User: The target is the PqqA binding protein from Kluyvera intermedia.

Target sequence: MKDNVIPAFRRGYRMQWEAAQDSHVVLYPEGMAKLNETAVAILELVDGKQDVAAIVATLDARFPDAGGVGDDVKEFLQSAIEQKWIQCREPE

Starting minibinder sequence: SREIREAWEAARAAALLYFYETFKDDLGDPEARREFEEIAERIDAKLQRVRREARSDQELLDYLRLQYEAHMRALQ

Structure prediction before any mutation:
């Protein structure tokens, strides 16, 4: 995954809080998937405007004791693409 | 049962309405209309799968209510 791609939720997919599940979820056409804290932290930054490099930089600044989260962020985003929650566009 | 049938129809309708709302301004485009139709098919297929795999009426009802509420919340 290149650092300059820009992730965005696919049309109608969204993250939301679900009190009945005591969790954030990704809502999709045929259901929902529970999210852990790491997934929420990443997906909060998926806005269709900033690229992966910017997302990683924000999370590195927010969690300086984690020692660089870039590989973990990219691994998660690749999984979210495979699950069709998000899609990426290239700049230009 | 009637309760399950009503919950089924409500969950299905809420999901379709939510995704219709995300597509409605683009449904003049045949590609967007095809995408919405594929989503509708996935919703129906999933609901039938859950019906087949639920271990009890209560488990099925709980699933249907959760799906209904999540989609209704997204509409707000």
């Amino acid at each position: 995954m290149k650092d300059n791609v820009i992730p965005a939720f696919r049309r109608g997919y969204r993250m939301q809080w679900e009190a009945a599940q005591d969790s954030h979820v990704v809502l999709y056409p045929e259901g929902m998937a529970k999210l852990n804290e790491t997934a929420v932290a990443i997906l909060e930054l998926v806005d269709g405007k900033q690229d992966v490099a910017a997302i990683v930089a924000t999370l590195d600044a927010r969690f300086p004791d984690a020692g660089g989260v870039g590989d973990d962020v990219k691994e998660f985003l690749q999984s979210a693409i495979e699950q069709k929650w998000i899609q990426c566009r290239e700049p230009e | 049962s009637r309760e399950i049938r009503e919950a089924w129809e409500a969950a299905r309708a809420a999901a379709l309405l939510y995704f219709y709302e995300t597509f409605k301004d683009d449904l003049g485009d045949p590609e967007a209309r095809r995408e919405f139709e594929e989503i509708a098919e996935r919703i129906d297929a999933k609901l039938q799968r859950v019906r087949r795999e639920a271990r009890s009426d209560q488990e099925l009802l709980d699933y249907l209510r959760l799906q209904y509420e999540a989609h209704m919340r997204a509409l707000q």

Model: All structures and binding effects here are computed predictions, not experimental measurements.

User: Is predicted binding enhanced by changing binder Ala74 to Asn?

Model: No, diminished. In helix 3, Ala74 rests against target Arg14 and hydrogen-bonds to it through the backbone. Asn bonds to target Arg14 and Gln16, so the contacts leave the loss unexplained. The starting design remains the current lead.

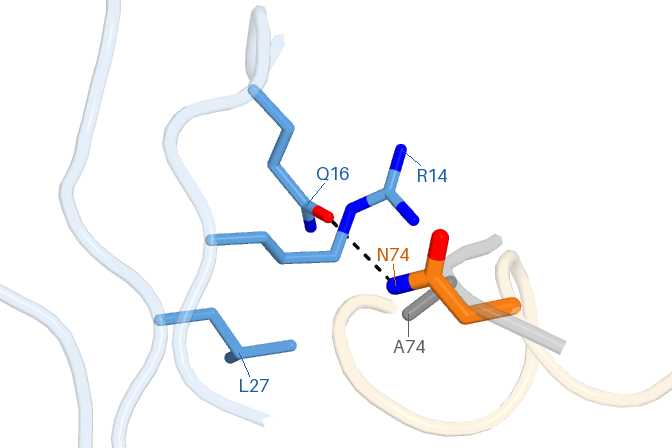
Ala74 to Asn, with the old side chain gray, the new one orange, and target Arg14, Gln16 and Leu27 blue. The close-ups each come from a single predicted structure, whose polar contacts are dashed; some don't hold up in repeat predictions, and the text doesn't count them.

User: Is modelled binding diminished by Tyr63 to Asn?

Model: Yes, diminished. Tyr63 reaches from helix 3 to hydrogen-bond with the backbone of target Glu30. Asn makes no lasting contact, probably because it is too short.

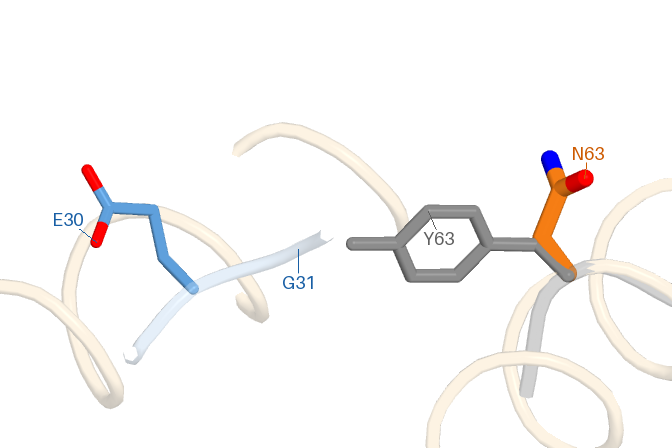
Tyr63 to Asn, with target Glu30 and Gly31.

User: What does Ala70 to Leu do to the computed strength of the complex?

Model: It weakens it. This helix 3 residue keeps its backbone bond to target Gln16 and its contact with Met32, and now also touches target Glu18 and Leu27. Binder Thr22 and Gln67 lose contacts, however, suggesting that the bulk disturbs the fit.

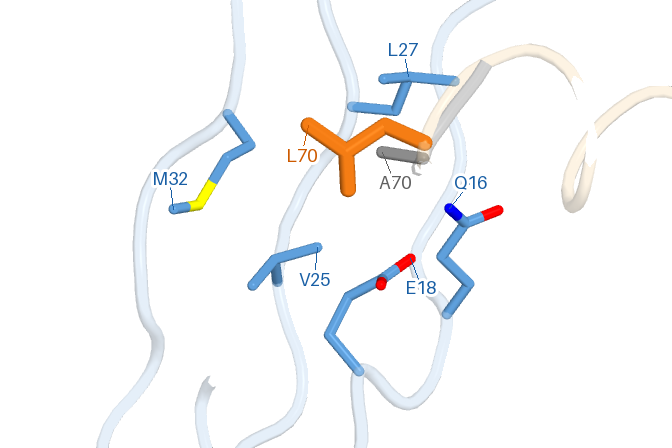
Ala70 to Leu, with target Gln16, Glu18, Leu27 and Met32.

User: True or false: Ala74 to Asp strengthens predicted binding.

Model: False; it is essentially unchanged. Asp trades the backbone bond to target Arg14 for a salt bridge. The charges suit each other, but losses elsewhere, including the bond from binder Arg42 to target Tyr13, may cancel the benefit.

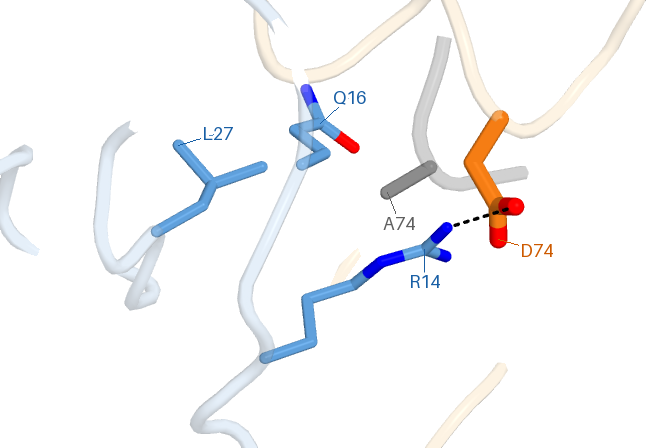
Ala74 to Asp, with target Arg14, Gln16 and Leu27.

User: Weaker or stronger in the predictions: the binder with Arg42 to Ile?

Model: Weaker. Arg42, in helix 2, hydrogen-bonds to target Tyr13 and forms a salt bridge with Glu30. Ile lies against target Pro29 and Glu30, but nonpolar contact apparently cannot replace those interactions.

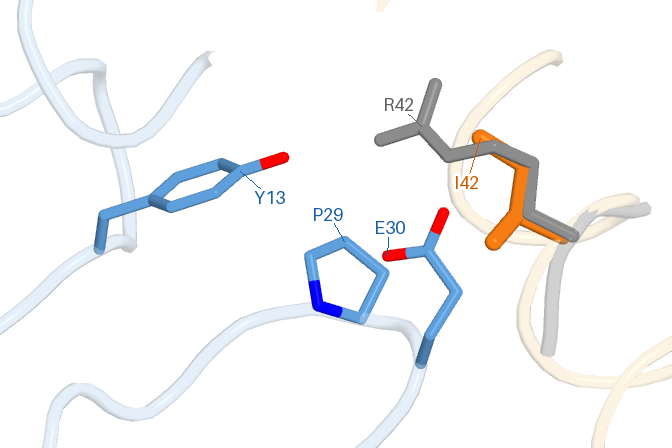
Arg42 to Ile, with target Tyr13, Pro29 and Glu30.

User: Is Phe23 to Tyr likely to strengthen binding?

Model: Yes, a gain is predicted, and this becomes the current lead. Both rings sit against target Arg11 from helix 1. The added hydroxyl may suit that charged neighbor, though no new contact accounts for the gain.

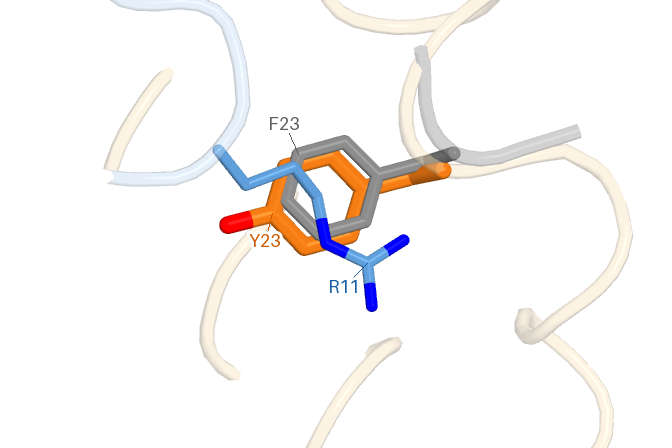
Phe23 to Tyr, with target Arg11.

User: Is computed binding enhanced by adding Ile39 to His?

Model: No, it is probably diminished. Ile39, in helix 2, touches target Pro29. His also reaches target Tyr13 and hydrogen-bonds to Glu30, but binder Tyr18 and Phe19 lose their packing against target Gly12, which may outweigh that.

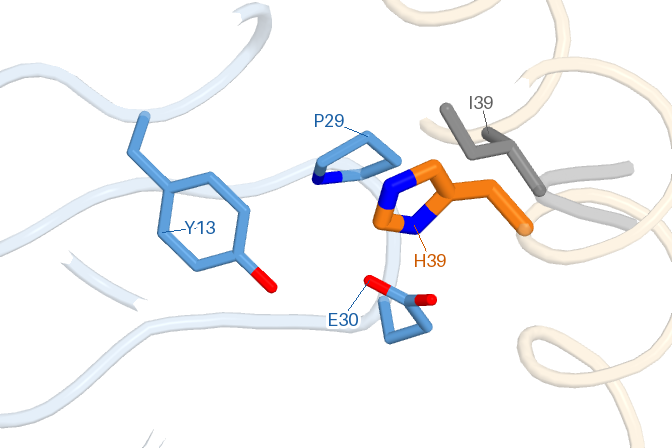
Ile39 to His, with target Tyr13, Pro29 and Glu30.

User: Is predicted binding diminished by Gln67 to His?

Model: No, it stays about level. In the current lead, Gln67 of helix 3 only grazes target Gly31 and Met32. His brushes target Pro29 and Glu30 as well, seemingly too lightly to matter.

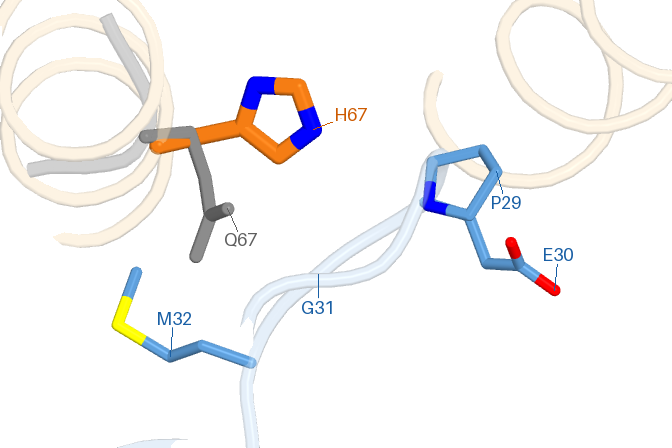
Gln67 to His, with target Pro29, Glu30, Gly31 and Met32.

User: What does Leu66 to Ser do to the modelled strength of the complex?

Model: Nothing notable. Leu66, in helix 3, skims target Ala20, Gln21 and Met32, and Ser stays faintly in touch with Gln21 and Met32. A large nonpolar side chain seems dispensable at this edge.

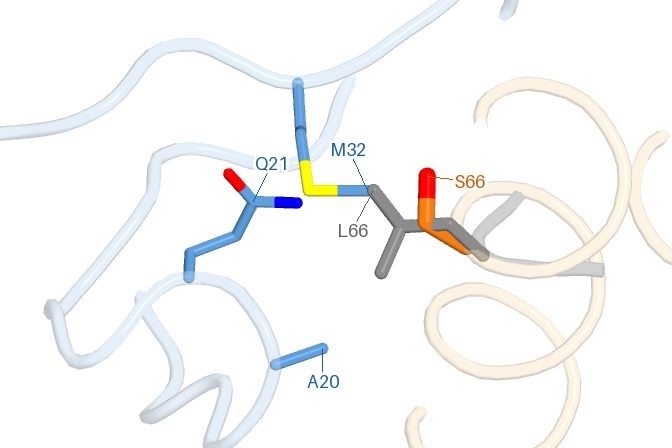
Leu66 to Ser, with target Ala20, Gln21 and Met32.

User: True or false: His71 to Arg strengthens computed binding.

Model: False; it is essentially unchanged. His71, in helix 3, leans on target Leu27 and bonds to the backbone of Tyr28. Arg keeps these and adds bonds to the target backbone at Pro29 and Gly31. The cost of immobilizing a flexible side chain may offset them.

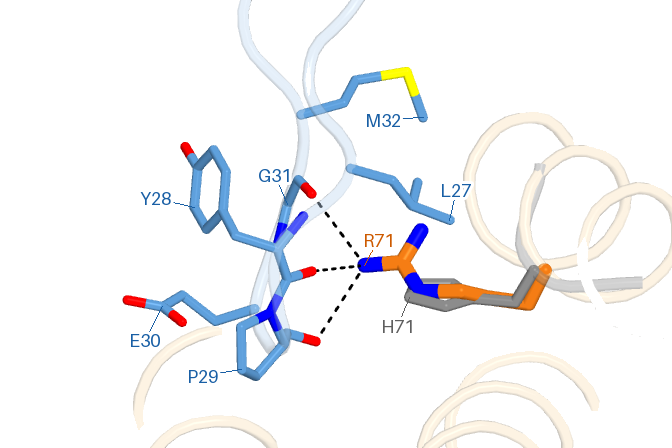
His71 to Arg, with target Leu27, Tyr28, Pro29 and Gly31.

User: Weaker or stronger: the binder with Arg42 to Phe?

Model: Far weaker, by prediction. The binder cannot be placed reliably, so its new contacts are unknown. As in the Ile round, losing arginine's polar links to target Tyr13 and Glu30 is a plausible cause, and the rigid ring may also fit poorly.

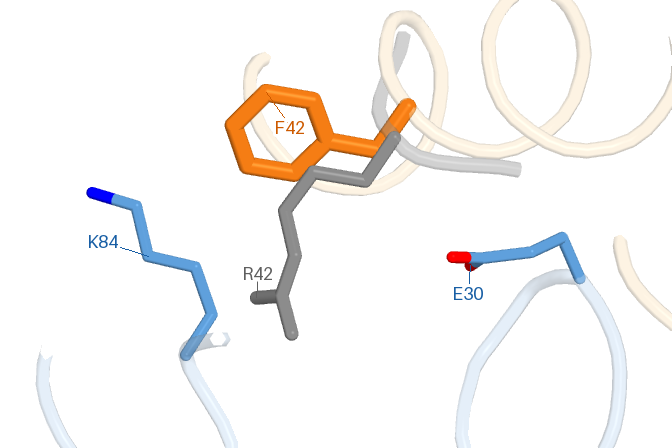
Arg42 to Phe, with the old binder laid onto the new pose and target Glu30 and Lys84 drawn.

User: Is Ala74 to Trp likely to strengthen binding?

Model: No, it is predicted to be neutral. Trp still lies against target Arg14 but lacks alanine's backbone bond. There appears to be room for a large ring here, without any net reward.

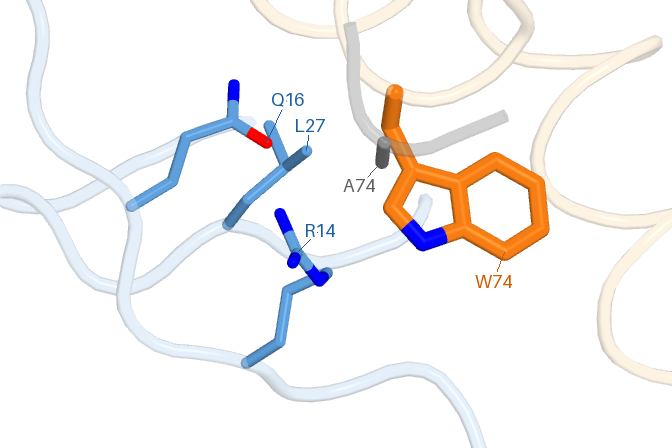
Ala74 to Trp, with target Arg14, Gln16 and Leu27.

User: Is modelled binding enhanced by Thr22 to Asp?

Model: No, diminished. Thr22, in helix 1, touches target Arg11 and Gly12, and its backbone bonds to Arg11. Asp adds a salt bridge to Arg11 but gives up Gly12. Binder Asp26 already pairs with that arginine in the starting design, so more negative charge may offer little.

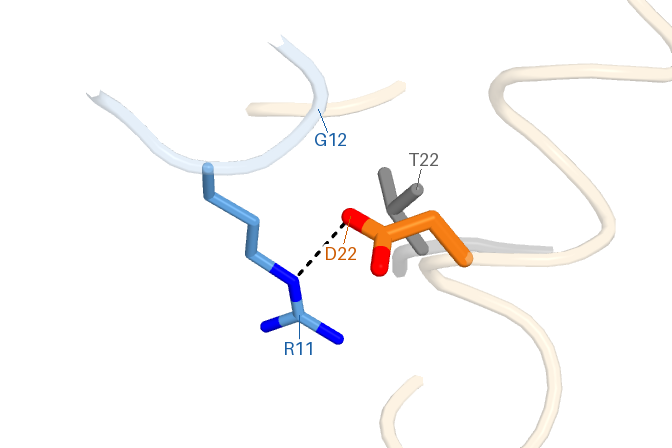
Thr22 to Asp, with target Arg11 and Gly12.

User: Is predicted binding diminished by Ile39 to Phe?

Model: No; it is enhanced, and Phe39 joins Tyr23 in the current lead. Both Ile and Phe contact target Pro29, but a flat aromatic face may cover the proline ring better. Elsewhere, binder Tyr18 and Phe19 gain contact with target Leu27 and Tyr13 respectively, although binder Thr22 loses its backbone bond.

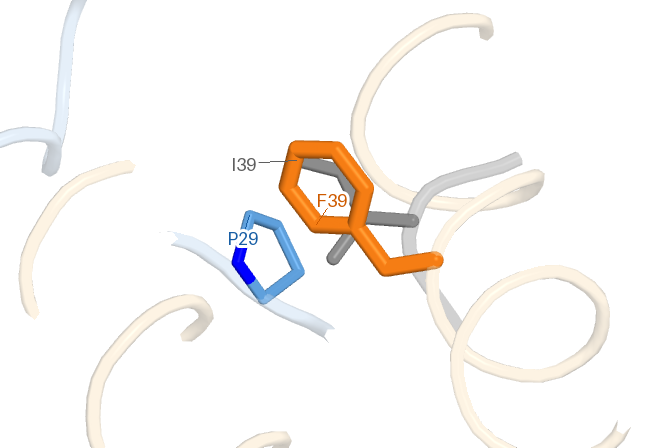
Ile39 to Phe, with target Pro29.

User: What does Ala32 to Gln do to the computed strength of the complex?

Model: It weakens it. Ala32, in helix 2, scarcely reaches target Arg11, and Gln has no stable contact. The effect may be indirect, since binder Phe19 loses its packing against target Gly12, Tyr13 and Tyr28.

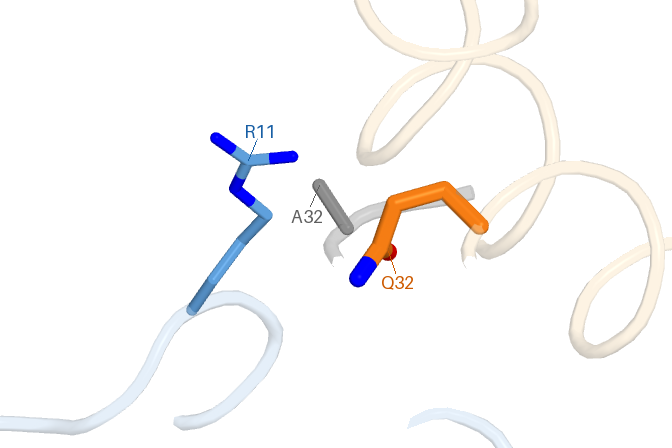
Ala32 to Gln, with target Arg11.

User: True or false: Phe19 to Tyr strengthens modelled binding.

Model: False; it gets weaker. Phe19, in helix 1, nestles against target Gly12, Tyr13, Tyr28 and Pro29. Tyr loses the aromatic partners and bonds to the Gly12 backbone, while binder Tyr18 loses its own bond there. The neighboring tyrosines may be competing.

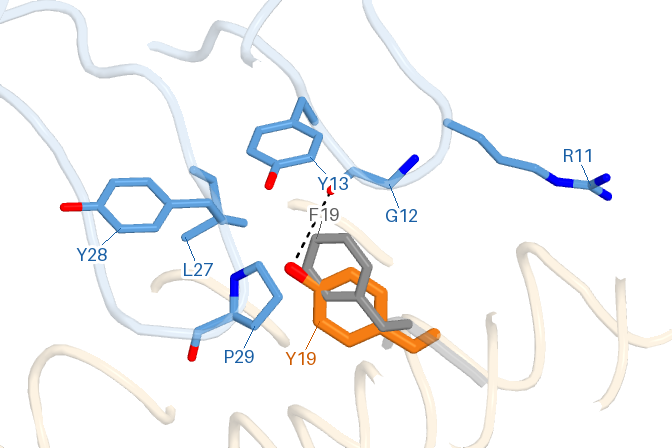
Phe19 to Tyr, with target Gly12, Tyr13, Tyr28 and Pro29.

User: Weaker or stronger: the binder with Tyr63 to Ser?

Model: Much weaker in the prediction, with no trustworthy arrangement of the complex. Tyr63 only brushes target Glu30 in the current lead, which hardly explains so large a loss. Together with the Asn round, this suggests the ring may support the binder's own shape.

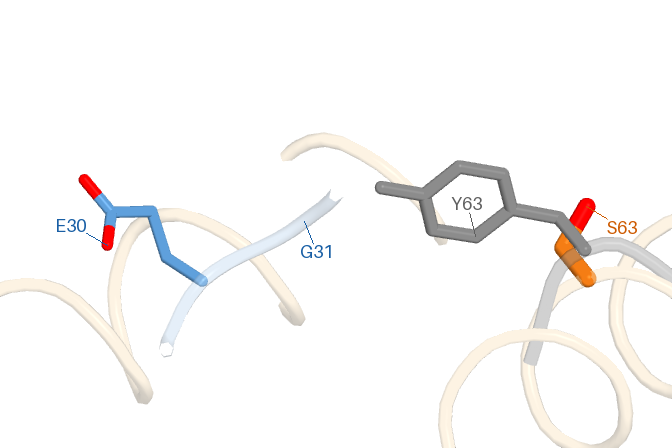
Tyr63 to Ser, with target Glu30 and Gly31.

User: Is Phe19 to Ala likely to strengthen binding?

Model: Yes, stronger binding is expected, and Ala19 enters the current lead. Of the ring's target contacts, Ala keeps only Pro29, but binder Tyr18 now also settles against target Arg14, Tyr28 and Pro29. A small neighbor may give Tyr18 room that neither Phe nor Tyr allows.

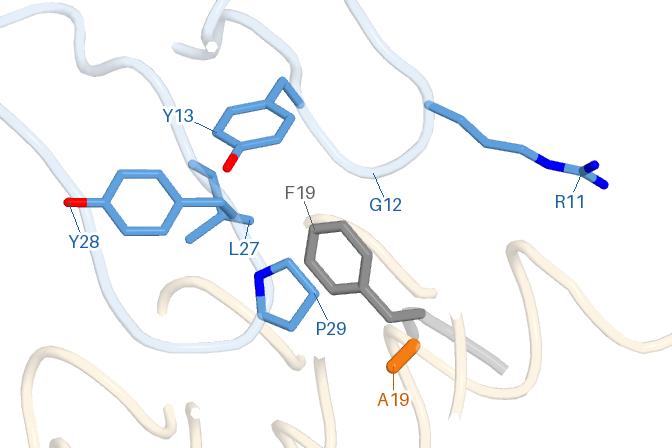
Phe19 to Ala, with target Gly12, Tyr13, Tyr28 and Pro29.

User: Is computed binding enhanced by Phe39 to His?

Model: No, it is essentially unaltered, so Phe stays. His keeps contact with target Pro29 and Glu30, loses Tyr13 and gains a hydrogen bond to Glu30, while binder Arg42 loses its salt bridge there. These may balance out. Since His probably trails Ile in the earlier round, its effect may depend on surrounding residues such as binder Ala19.

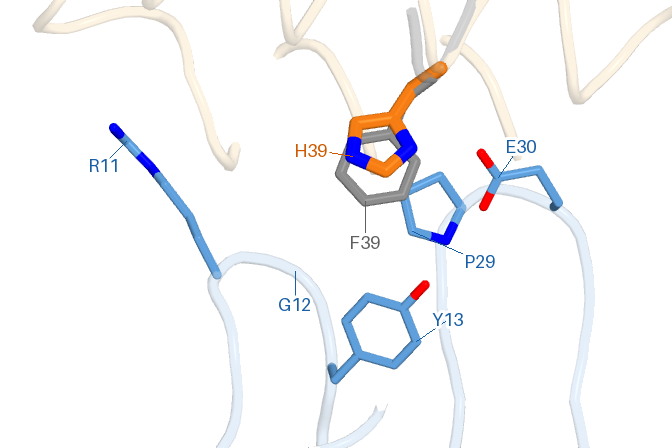
Phe39 to His, with target Tyr13, Pro29 and Glu30.

User: Which design is best overall?

Model: The one combining Phe23 to Tyr, Ile39 to Phe and Phe19 to Ala. It is predicted to bind far better than the starting design, and its interface is modelled with confidence.

Final sequence: SREIREAWEAARAAALLYAYETYKDDLGDPEARREFEEFAERIDAKLQRVRREARSDQELLDYLRLQYEAHMRALQ

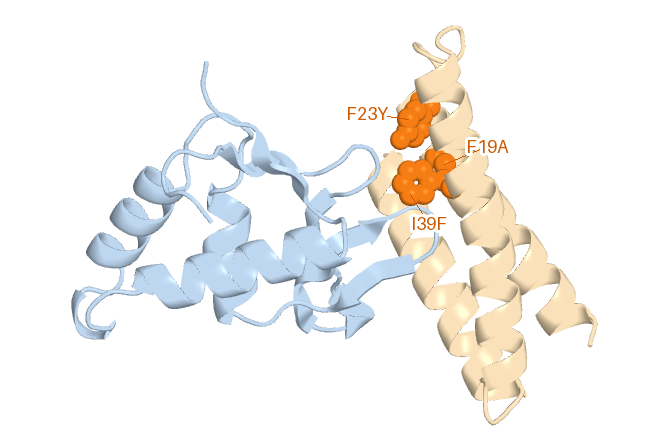
The whole final complex, with the target pale blue, the binder pale orange and the side chains that differ from the start as orange spheres.

User: What does this target want from a binder?

Model: The predictions favor close packing around target Pro29, flanked by polar partners for the charged residues. On the binder, that means Tyr18 spanning target Gly12, Arg14 and Leu27 through Pro29, a small residue beside it at 19, and a ring at 39, where Phe and His fare alike alongside Ala19. Binder Ile43 and His71 complete this patch.

Binder Arg42 pairs with target Glu30, and binder Arg73 with target Glu18, though no round tests the latter pair. Target Arg11 is best served by neutral Thr22, aromatic Tyr23 and acidic Asp26 on the binder. The predictions also favor keeping binder Tyr63, despite its limited contact, and alanine at 32 and 70.

They disfavor nonpolar replacements at binder position 42, short polar ones at 63, Tyr at 19, Asp at 22, Gln at 32, Leu at 70 and Asn at 74. The other changes at 66, 67, 71 and 74 are tolerated without benefit. An added hydrogen bond or salt bridge does not by itself improve predicted binding here, so each change is best judged together with what its neighbors gain or lose.